# Side-chain replacements in a minibinder against a PucR helix-turn-helix protein

The starting design was a 68-residue minibinder that rested its first and third helices against a PucR C-terminal helix-turn-helix domain-containing protein from Bacillaceae. All structures and effects on binding were computed, not measured.

Target sequence: MMLSKLQQKYPESKLYKVPPSELIPDHLLLANETNEEFLSIPKQNLSNGEMELLLTLFSEAVPSGNIQNKTEESKNWHEYLYEGDSLKFRVSPKDMYRIIQFSIEEKVETDLLTEALRSIFAEQAVIVFNSPASGAIVEKKTEWTLPEEELLSAAAVIEGDFYVSPRFFIGRFYSIDDSFLSFFEEERNLFSFAEKNISKGRVFTFPSTFPPFALHHVPKQTKTRMFADIKGVFAEDEELKKTIETYLENQSNTSQTAKALFMHRNSVQYRIDKFIEKIGIDIKTFQGALTVYLACLETEEDNNNMGD

Starting binder sequence: MRLAFLITLAQVEKLKGGLRRRFLAELMRIAAEYMRKYAEARSPEEKERVVREFRQRMRELRFKIRKA

Structure prediction before any mutation:
């Protein structure tokens, strides 16, 4: 149930995307089932019956406080990113920033998490917590900007050394202008989607999440009906499935596919032609390759989605 | 200090041959230097400074590895 619709009934209420740092006096703070929306409502605007109903339908939430945001800079970024306030620092319009979102599902001590993040990110990067185990890293674009592969390696080290599975979303670089928060909100939606729907992976990006995100919004009946023959062929022939997946991953290049599979080029070509003949989709073309790739992505998501 | 070392070691191990050996030697030398500085630190503030400096040295080494 969306708290944003409930806000319309209580015009003096405030809507948040994360728990606010402090509770407004004489307000009731509610969270939705997913802890993705928070609504602060003046208690004076609630009858006893309304309060009882709302506490039945929603959870009462506690404010986050500034548990781990101890510097003035991190507090100001928290206020800007999460609390609807203006940024209190002057930034040059030529400077570009990105947000790297992080979350850890396991219980972890705050000091240990801070140590891990400080070992990955430069001292100049601002670590902003929105819960004990989640938040954002604000990184200004410089020659020292952390590359994706280095973050991936660091995440693997953390997992092996601490037995926790941190997940990251690497945002894109933007100027701090009127659109910055809108871009951040969309990146939060992509990270939330990835955490719920992509079971494998430690580091997500816009390109790695947007194809499965878009596919998720295609009607299930359409996907089931239109992908059925492709899924059937792959279920009957695992070697063909692997050949097609490798081919798509190698930009429809037969020679690179043959190298990757340790197969003769002619054998790969035969399997590609067999698949095209059987399915009637020409995966040598970009549109055909993209269509079959989406079918492959749907197969992986079916394996991860057990409840209907 | 441990995690910054392990992250940097993971980058060194991706290298091959003499390049790996050279960067591994530099990593171990820096680690030994900073373990000594940490042990000699007399206050929590000095220890924190040593850790921050070590992290910076590790970031610089990882940057050199990227350029190699």
């Amino acid at each position: 149930m969306m708290l944003s619709k409930l806000q319309q009934k209580y015009p003096e209420s405030k809507l948040y995307k994360v728990p606010p740092s402090e509770l407004i006096p004489d307000h009731l703070l509610l969270a939705n089932e997913t802890n993705e929306e928070f609504l602060s409502i003046p208690k004076q605007n609630l009858s006893n019956g309304e309060m009882e109903l709302l506490l039945t339908l929603f959870s009462e939430a506690v404010p986050s406080g500034n548990i781990q945001n101890k510097t003035e800079e991190s507090k100001n970024w928290h206020e800007y990113l999460y609390e609807g306030d203006s940024l209190k620092f002057r930034v040059s319009p030529k400077d570009m920033y990105r947000i790297i979102q992080f979350s850890i599902e396991e219980k972890v001590e705050t000091d240990l998490l801070t140590e891990a993040l400080r070992s990955i990110f430069a001292e100049q990067a601002v670590i902003v917590f929105n819960s004990p185990a989640s938040g954002a890293i604000v990184e200004k674009k410089t020659e020292w900007t952390l590359p994706e592969e280095e973050l991936l390696s660091a995440a693997a080290v953390i997992e092996g050394d601490f037995y926790v599975s941190p997940r990251f979303f690497i945002g894109r670089f933007y100027s701090i202008d009127d659109s910055f928060l809108s871009f951040f909100e969309e990146e939060r939606n992509l990270f939330s989607f990835a955490e719920k729907n992509i079971s494998k992976g430690r580091v997500f990006t816009f390109p790695s999440t947007f194809p499965p995100f878009a596919l998720h919004h295609v009607p299930k009946q359409t996907k089931t009906r239109m992908f059925a023959d492709i899924k059937g062929v792959f279920a009957e022939d695992e070697e063909l499935k692997k050949t097609i997946e490798t081919y798509l991953e190698n930009q429809s290049n037969t020679s690179q596919t043959a190298k990757a599979l340790f197969m003769h080029r002619n054998s790969v070509q035969y399997r590609i032609d067999k698949f095209i003949e059987k399915i009637g989709i020409d995966i040598k073309t970009f549109q055909g390759a993209l269509t079959v790739y989406l079918a492959c992505l749907e197969t992986e998501e079916d394996n991860n989605n057990m409840g209907d | 200090m441990r995690l910054a070392f392990l992250i940097t070691l993971a980058q060194v191990e991706k290298l091959k041959g003499g390049l790996r050996r050279r960067f591994l030697a530099e990593l171990m030398r820096i680690a030994a230097e900073y373990m000594r500085k940490y042990a000699e630190a007399r206050s929590p503030e000095e220890k924190e400074r040593v850790v921050r400096e070590f992290r910076q040295r590790m970031r610089e080494l990882r940057f050199k590895i990227r350029k190699a």

On binder helix 1, L3, L6 and I7 covered a largely nonpolar target patch formed by A116, S119, A154, V157, I158 and F162. Beside it, binder R2 paired with target D161, while binder Q11 and K14 hydrogen-bonded to target S153. The arginine-rich helix 3 ran past target R118, S119 and E150 and the loops bearing F121–E123 and W144–P147.

Each replacement was made in the best design so far, termed the template, and was compared with it.

## Trial 1. E60→L

Binder E60, on helix 3, lay against target W144. Its replacement with leucine left the prediction about level, and the template was kept. Leucine met the same tryptophan, suggesting that this contact did not depend on a negative charge.

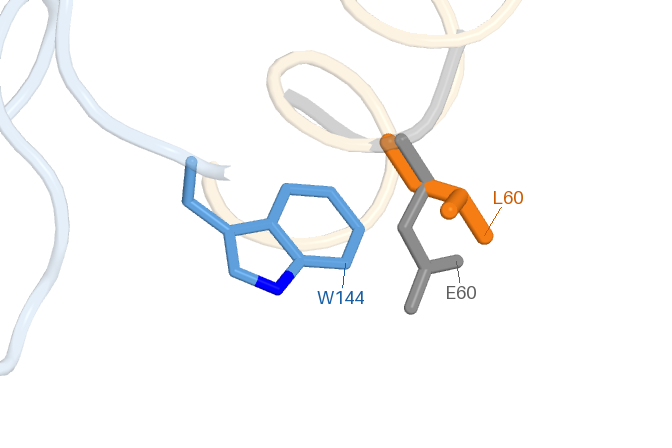
Binder E60→L beside target W144, with the old side chain in gray, the new one in orange and the target residue in blue. These views use one predicted model apiece and draw its polar contacts as dashes; the text counts only contacts that most of the models share.

## Trial 2. L3→H

Histidine replaced L3 on helix 1, which had nestled among target A116, S119, I158 and F162. The variant came out behind in the prediction. It could not be placed reliably on the target, so its contacts were unknown, but a polar ring probably suited this mostly hydrophobic site less well.

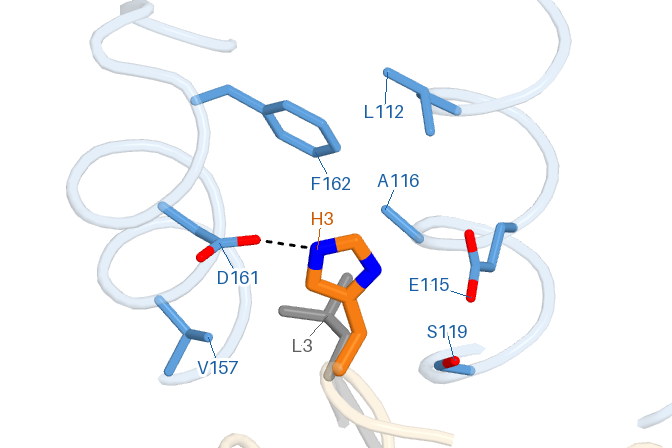
Binder L3→H with target residues including A116, S119 and F162.

## Trial 3. R66→N

Near the end of helix 3, R66 hydrogen-bonded to the target's T145 backbone, touched P147 and formed a salt bridge with E150. With asparagine there, the design fell behind in the prediction. No dependable binding geometry emerged. The short, neutral amide presumably lacked the reach and charge to span loop and helix as arginine had.

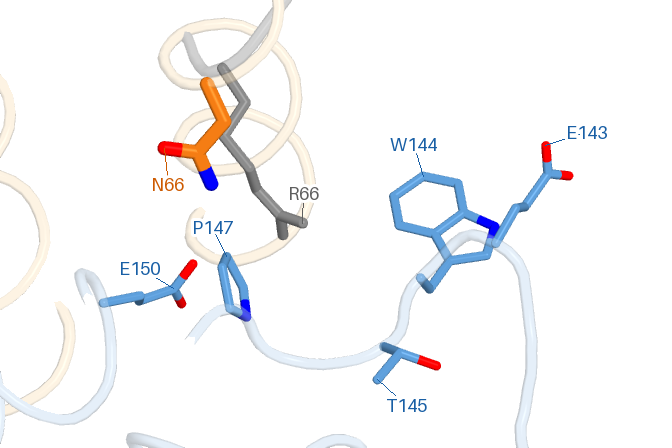
Binder R66→N near target T145, P147 and E150.

## Trial 4. R2→Y

R2, at the start of helix 1, formed a salt bridge with target D161 and was changed to tyrosine. The prediction was essentially unchanged, and the replacement was not adopted. Tyrosine hydrogen-bonded to D161, which may have compensated for the lost ion pair. Binder Q11 also traded its hydrogen bond to target S153 for contact with E150.

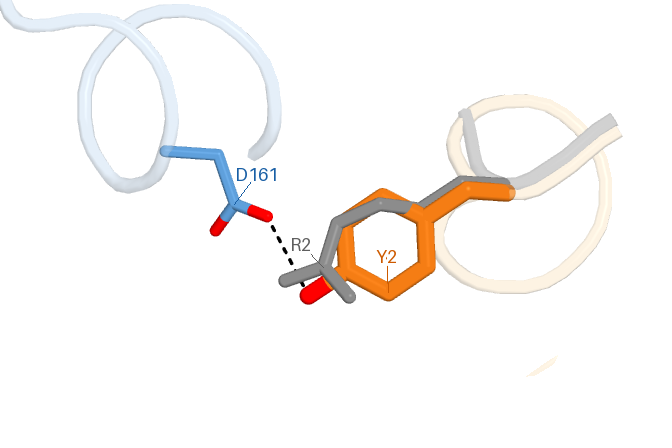
Binder R2→Y beside target D161.

## Trial 5. L3→Q

Glutamine took the place of binder L3, the leucine seated against target A116, S119, I158 and F162. This design finished far behind in the prediction, and its position on the target was uncertain. An amide is costly to bury without hydrogen-bond partners, so the result, like that for histidine, pointed to a nonpolar preference.

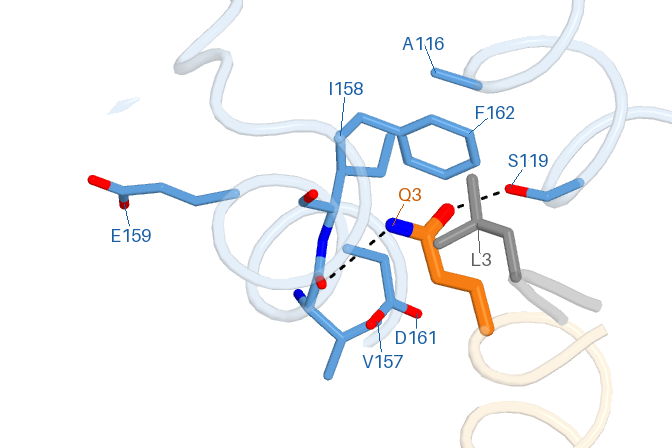
Binder L3→Q with target residues including A116, S119, I158 and F162.

## Trial 6. R55→Y

On helix 3, R55 lay along target R118 and S119. Replacing it with tyrosine put the design behind in the prediction, with no trustworthy arrangement of the complex. A rigid ring may have followed this surface less easily than the flexible arginine chain.

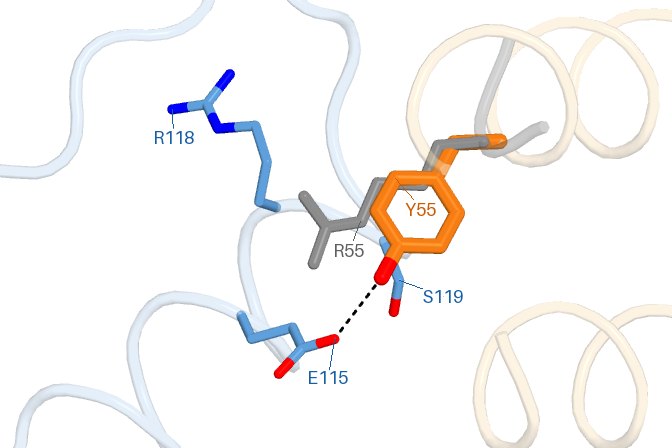
Binder R55→Y near target E115, R118 and S119.

## Trial 7. L6→H

Binder L6, which leaned on target V157 from helix 1, became histidine. The variant came out behind the template in the prediction. Histidine kept the V157 contact and added a hydrogen bond to target D161. Elsewhere, binder Q11 exchanged its bond to target S153 for contact with E150, and binder R52 lost its salt bridge to target E123. These losses may have outweighed the local gain.

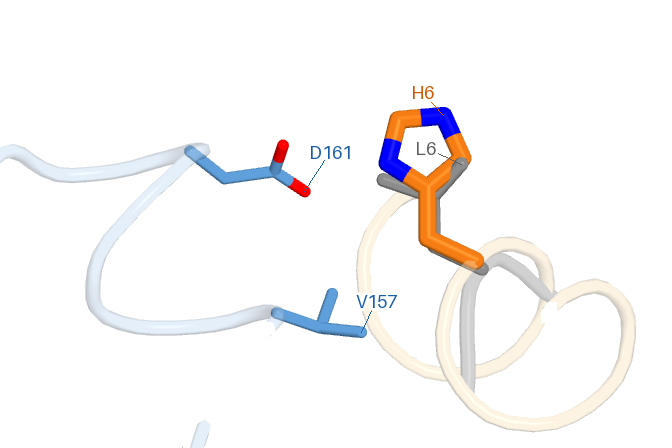
Binder L6→H beside target V157 and D161.

## Trial 8. A4→L

Leucine was introduced at A4, a helix 1 residue that only grazed target S119. The prediction placed this variant far behind and left its docking unresolved. A larger side chain here possibly crowded the helix away from the target.

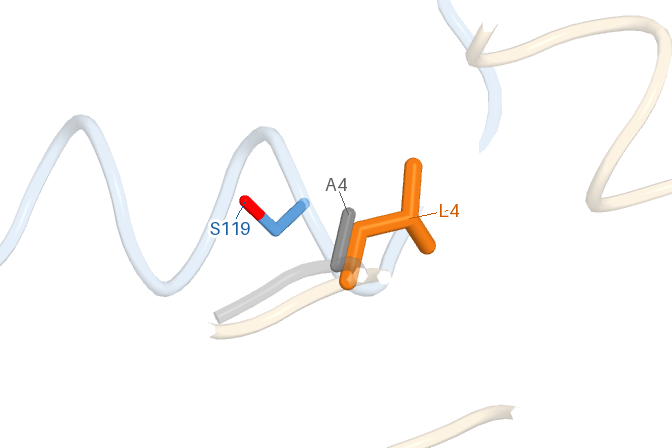
Binder A4→L beside target S119.

## Trial 9. I7→E

I7 on helix 1, in contact with target S119, A154 and V157, was replaced with glutamate. The design trailed by a wide margin in the prediction, and no reliable contacts could be assigned. The likely cause was the cost of removing water from a carboxylate against a largely nonpolar surface.

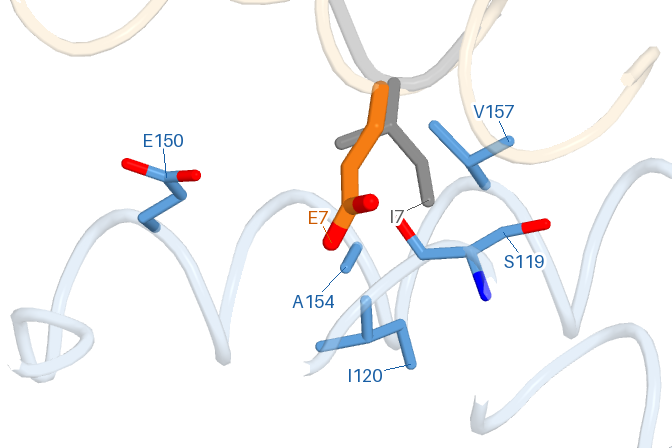
Binder I7→E, laid onto the template's pose, with target S119, I120, E150, A154 and V157.

## Trial 10. R52→M

Methionine replaced R52, the helix 3 residue that formed a salt bridge with target E123. This variant came out behind in the prediction. Methionine still touched E123 but could not pair with its charge, suggesting that the electrostatic attraction had been useful in this template.

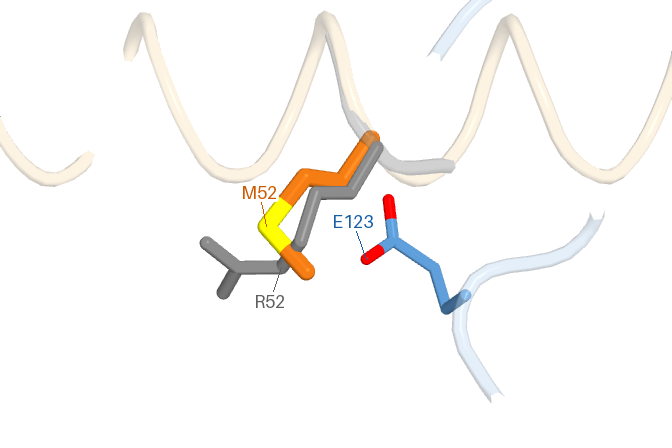
Binder R52→M beside target E123.

## Trial 11. R66→S

Binder R66, which engaged the target's T145 backbone, P147 and E150, was shortened to serine. The result was behind in the prediction, so the starting design remained the template. The variant's placement was uncertain. As with asparagine, a small polar group probably could not reach arginine's partners.

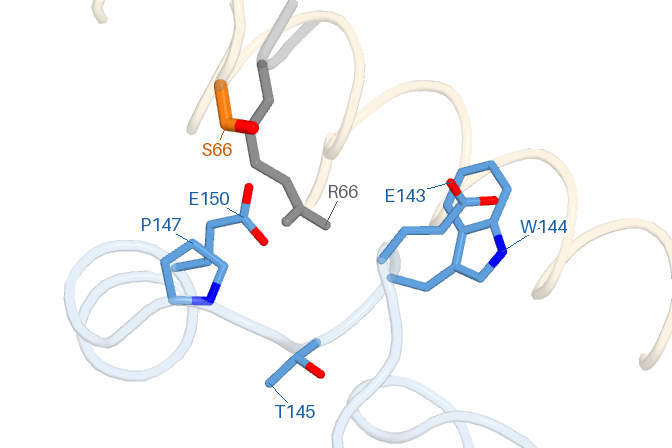
Binder R66→S near target T145, P147 and E150.

## Trial 12. L3→I

Binder L3, surrounded by target A116, S119, I158 and F162, was exchanged for its isomer isoleucine. The design came out ahead in the prediction and became the template. Isoleucine retained A116, S119 and F162 but gave up I158. Binder K14 gained contact with target E149, while binder R66 lost its salt bridge to target E150. Keeping the site nonpolar probably made the replacement tolerable, but the contacts did not explain its advantage over leucine.

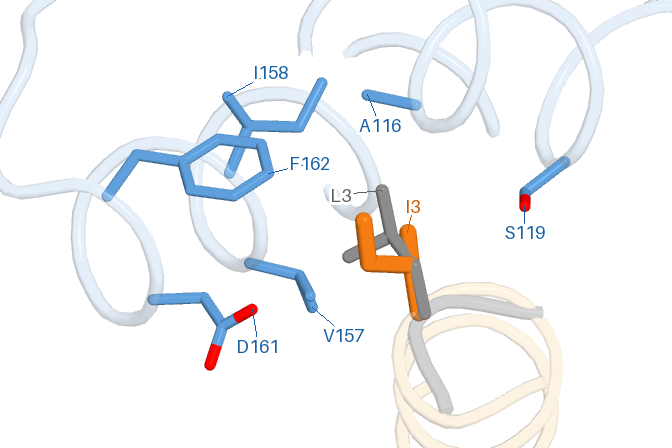
Binder L3→I with target residues including A116, S119, I158 and F162.

## Trial 13. R62→I

In the new template, R62 on helix 3 hydrogen-bonded to the target's S119 backbone and rested against E150. Isoleucine at this position left the design far behind in the prediction. It scarcely reached E150, and its side chain could donate no hydrogen bond, which probably accounted for much of the drop. Binder R66 regained its salt bridge to target E150 but lost its bond to the T145 backbone, and binder K14 left target E149.

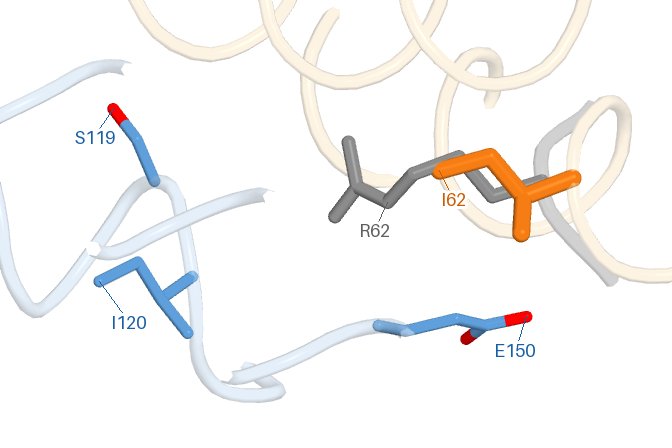
Binder R62→I near target S119, I120 and E150.

## Trial 14. A4→L

Binder A4, still in marginal contact with target S119, was again replaced with leucine, now alongside binder I3. The variant came out far behind in the prediction and had no well-defined position on the target. The same result in both templates strengthened the inference that there was little room here.

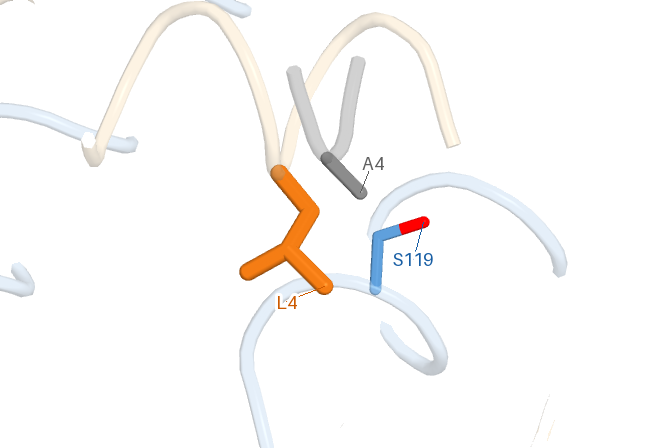
Binder A4→L beside target S119.

## Trial 15. R59→Y

Tyrosine replaced R59 on helix 3, which had hydrogen-bonded to the target backbone at R118 and F121 and touched A122. The design moved far ahead in the prediction and was carried forward, with I3, as the template.

Tyrosine fitted against target F121, A122 and W144 and hydrogen-bonded to the W144 backbone. Its ring and hydroxyl thus bridged neighboring loops, a plausible source of the gain. Binder M1 gained a backbone hydrogen bond to target E115, binder I3 also reached E115, and binder A4 settled against target S119. Hydrogen bonds were lost from binder K14 to target S153 and from binder R66 to the target's E143 backbone.

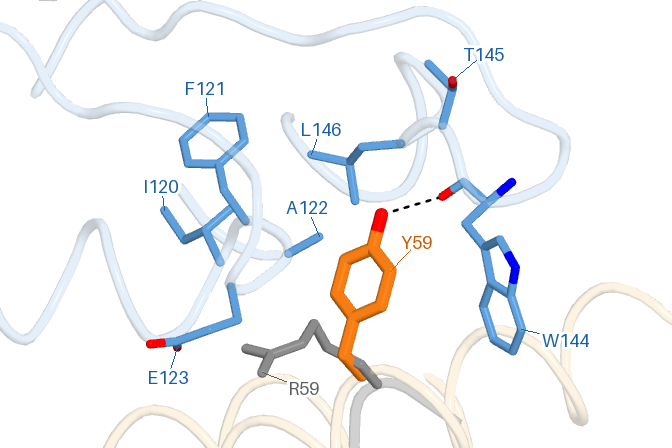
Binder R59→Y with target residues including F121, A122 and W144.

## Trial 16. L6→R

Binder L6, still resting on target V157, was replaced with arginine. The variant came out ahead in the prediction and was retained. Arginine formed a salt bridge with target D161 and lay against F162, while binder R2 gave up D161 for contact with F162. Binder I7 reached target I158, and binder K14 regained its bond to target S153 as binder Q11 lost its own. Unlike histidine, which was tried in an earlier template, arginine offered a full charge on a long aliphatic stem, probably suiting the border between acidic and nonpolar surface.

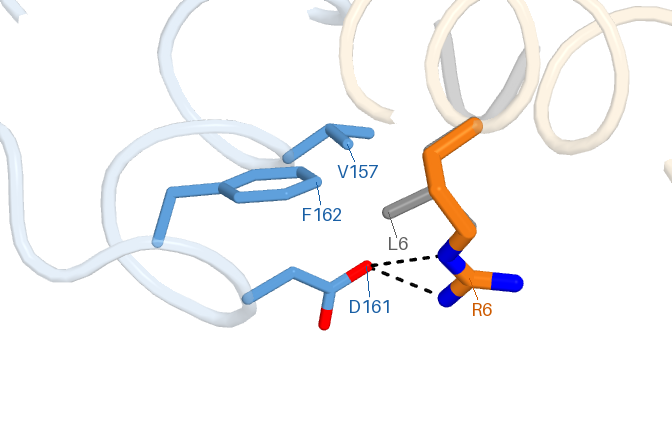
Binder L6→R near target V157, D161 and F162.

## Final design

The best design carried L3→I, R59→Y and L6→R. It came out far ahead of the starting design in the prediction, and its interface was modelled with confidence.

Final binder sequence: MRIAFRITLAQVEKLKGGLRRRFLAELMRIAAEYMRKYAEARSPEEKERVVREFRQRMYELRFKIRKA

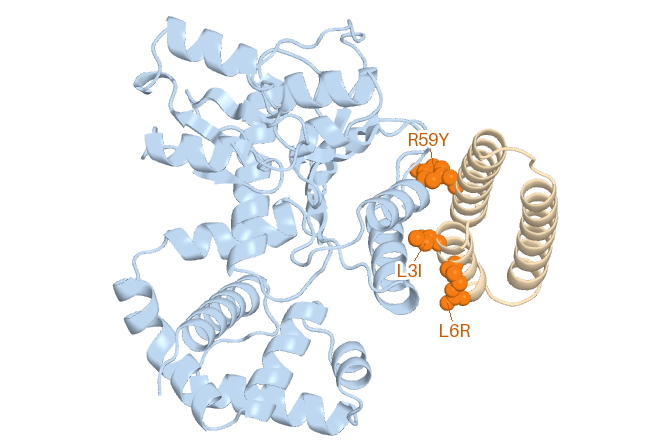
The final complex, with the target in pale blue, the binder in pale orange and the side chains that differ from the start as orange spheres.

## What the target wants from a binder

On helix 1, the predictions favored nonpolar side chains at binder positions 3 and 7, covering the target patch around A116, V157 and F162, with isoleucine preferred to leucine at 3. They also favored a small residue at position 4 and arginine at 6, within reach of target D161.

On helix 3, they favored tyrosine at binder position 59, between the target's F121 and W144 loops. Arginine was preferred to the alternatives tried at binder positions 52, 55, 62 and 66. In the final model, these respectively touched target E123, paired with E115, hydrogen-bonded to the S119 and I120 backbone, and paired with E150. Binder positions 2 and 60 appeared more permissive, accepting tyrosine and leucine, respectively.

The predictions argued against polar or charged groups in the hydrophobic patch, histidine at binder position 6, added bulk at 4, and shorter or neutral side chains in place of the arginines at 52, 55, 62 and 66.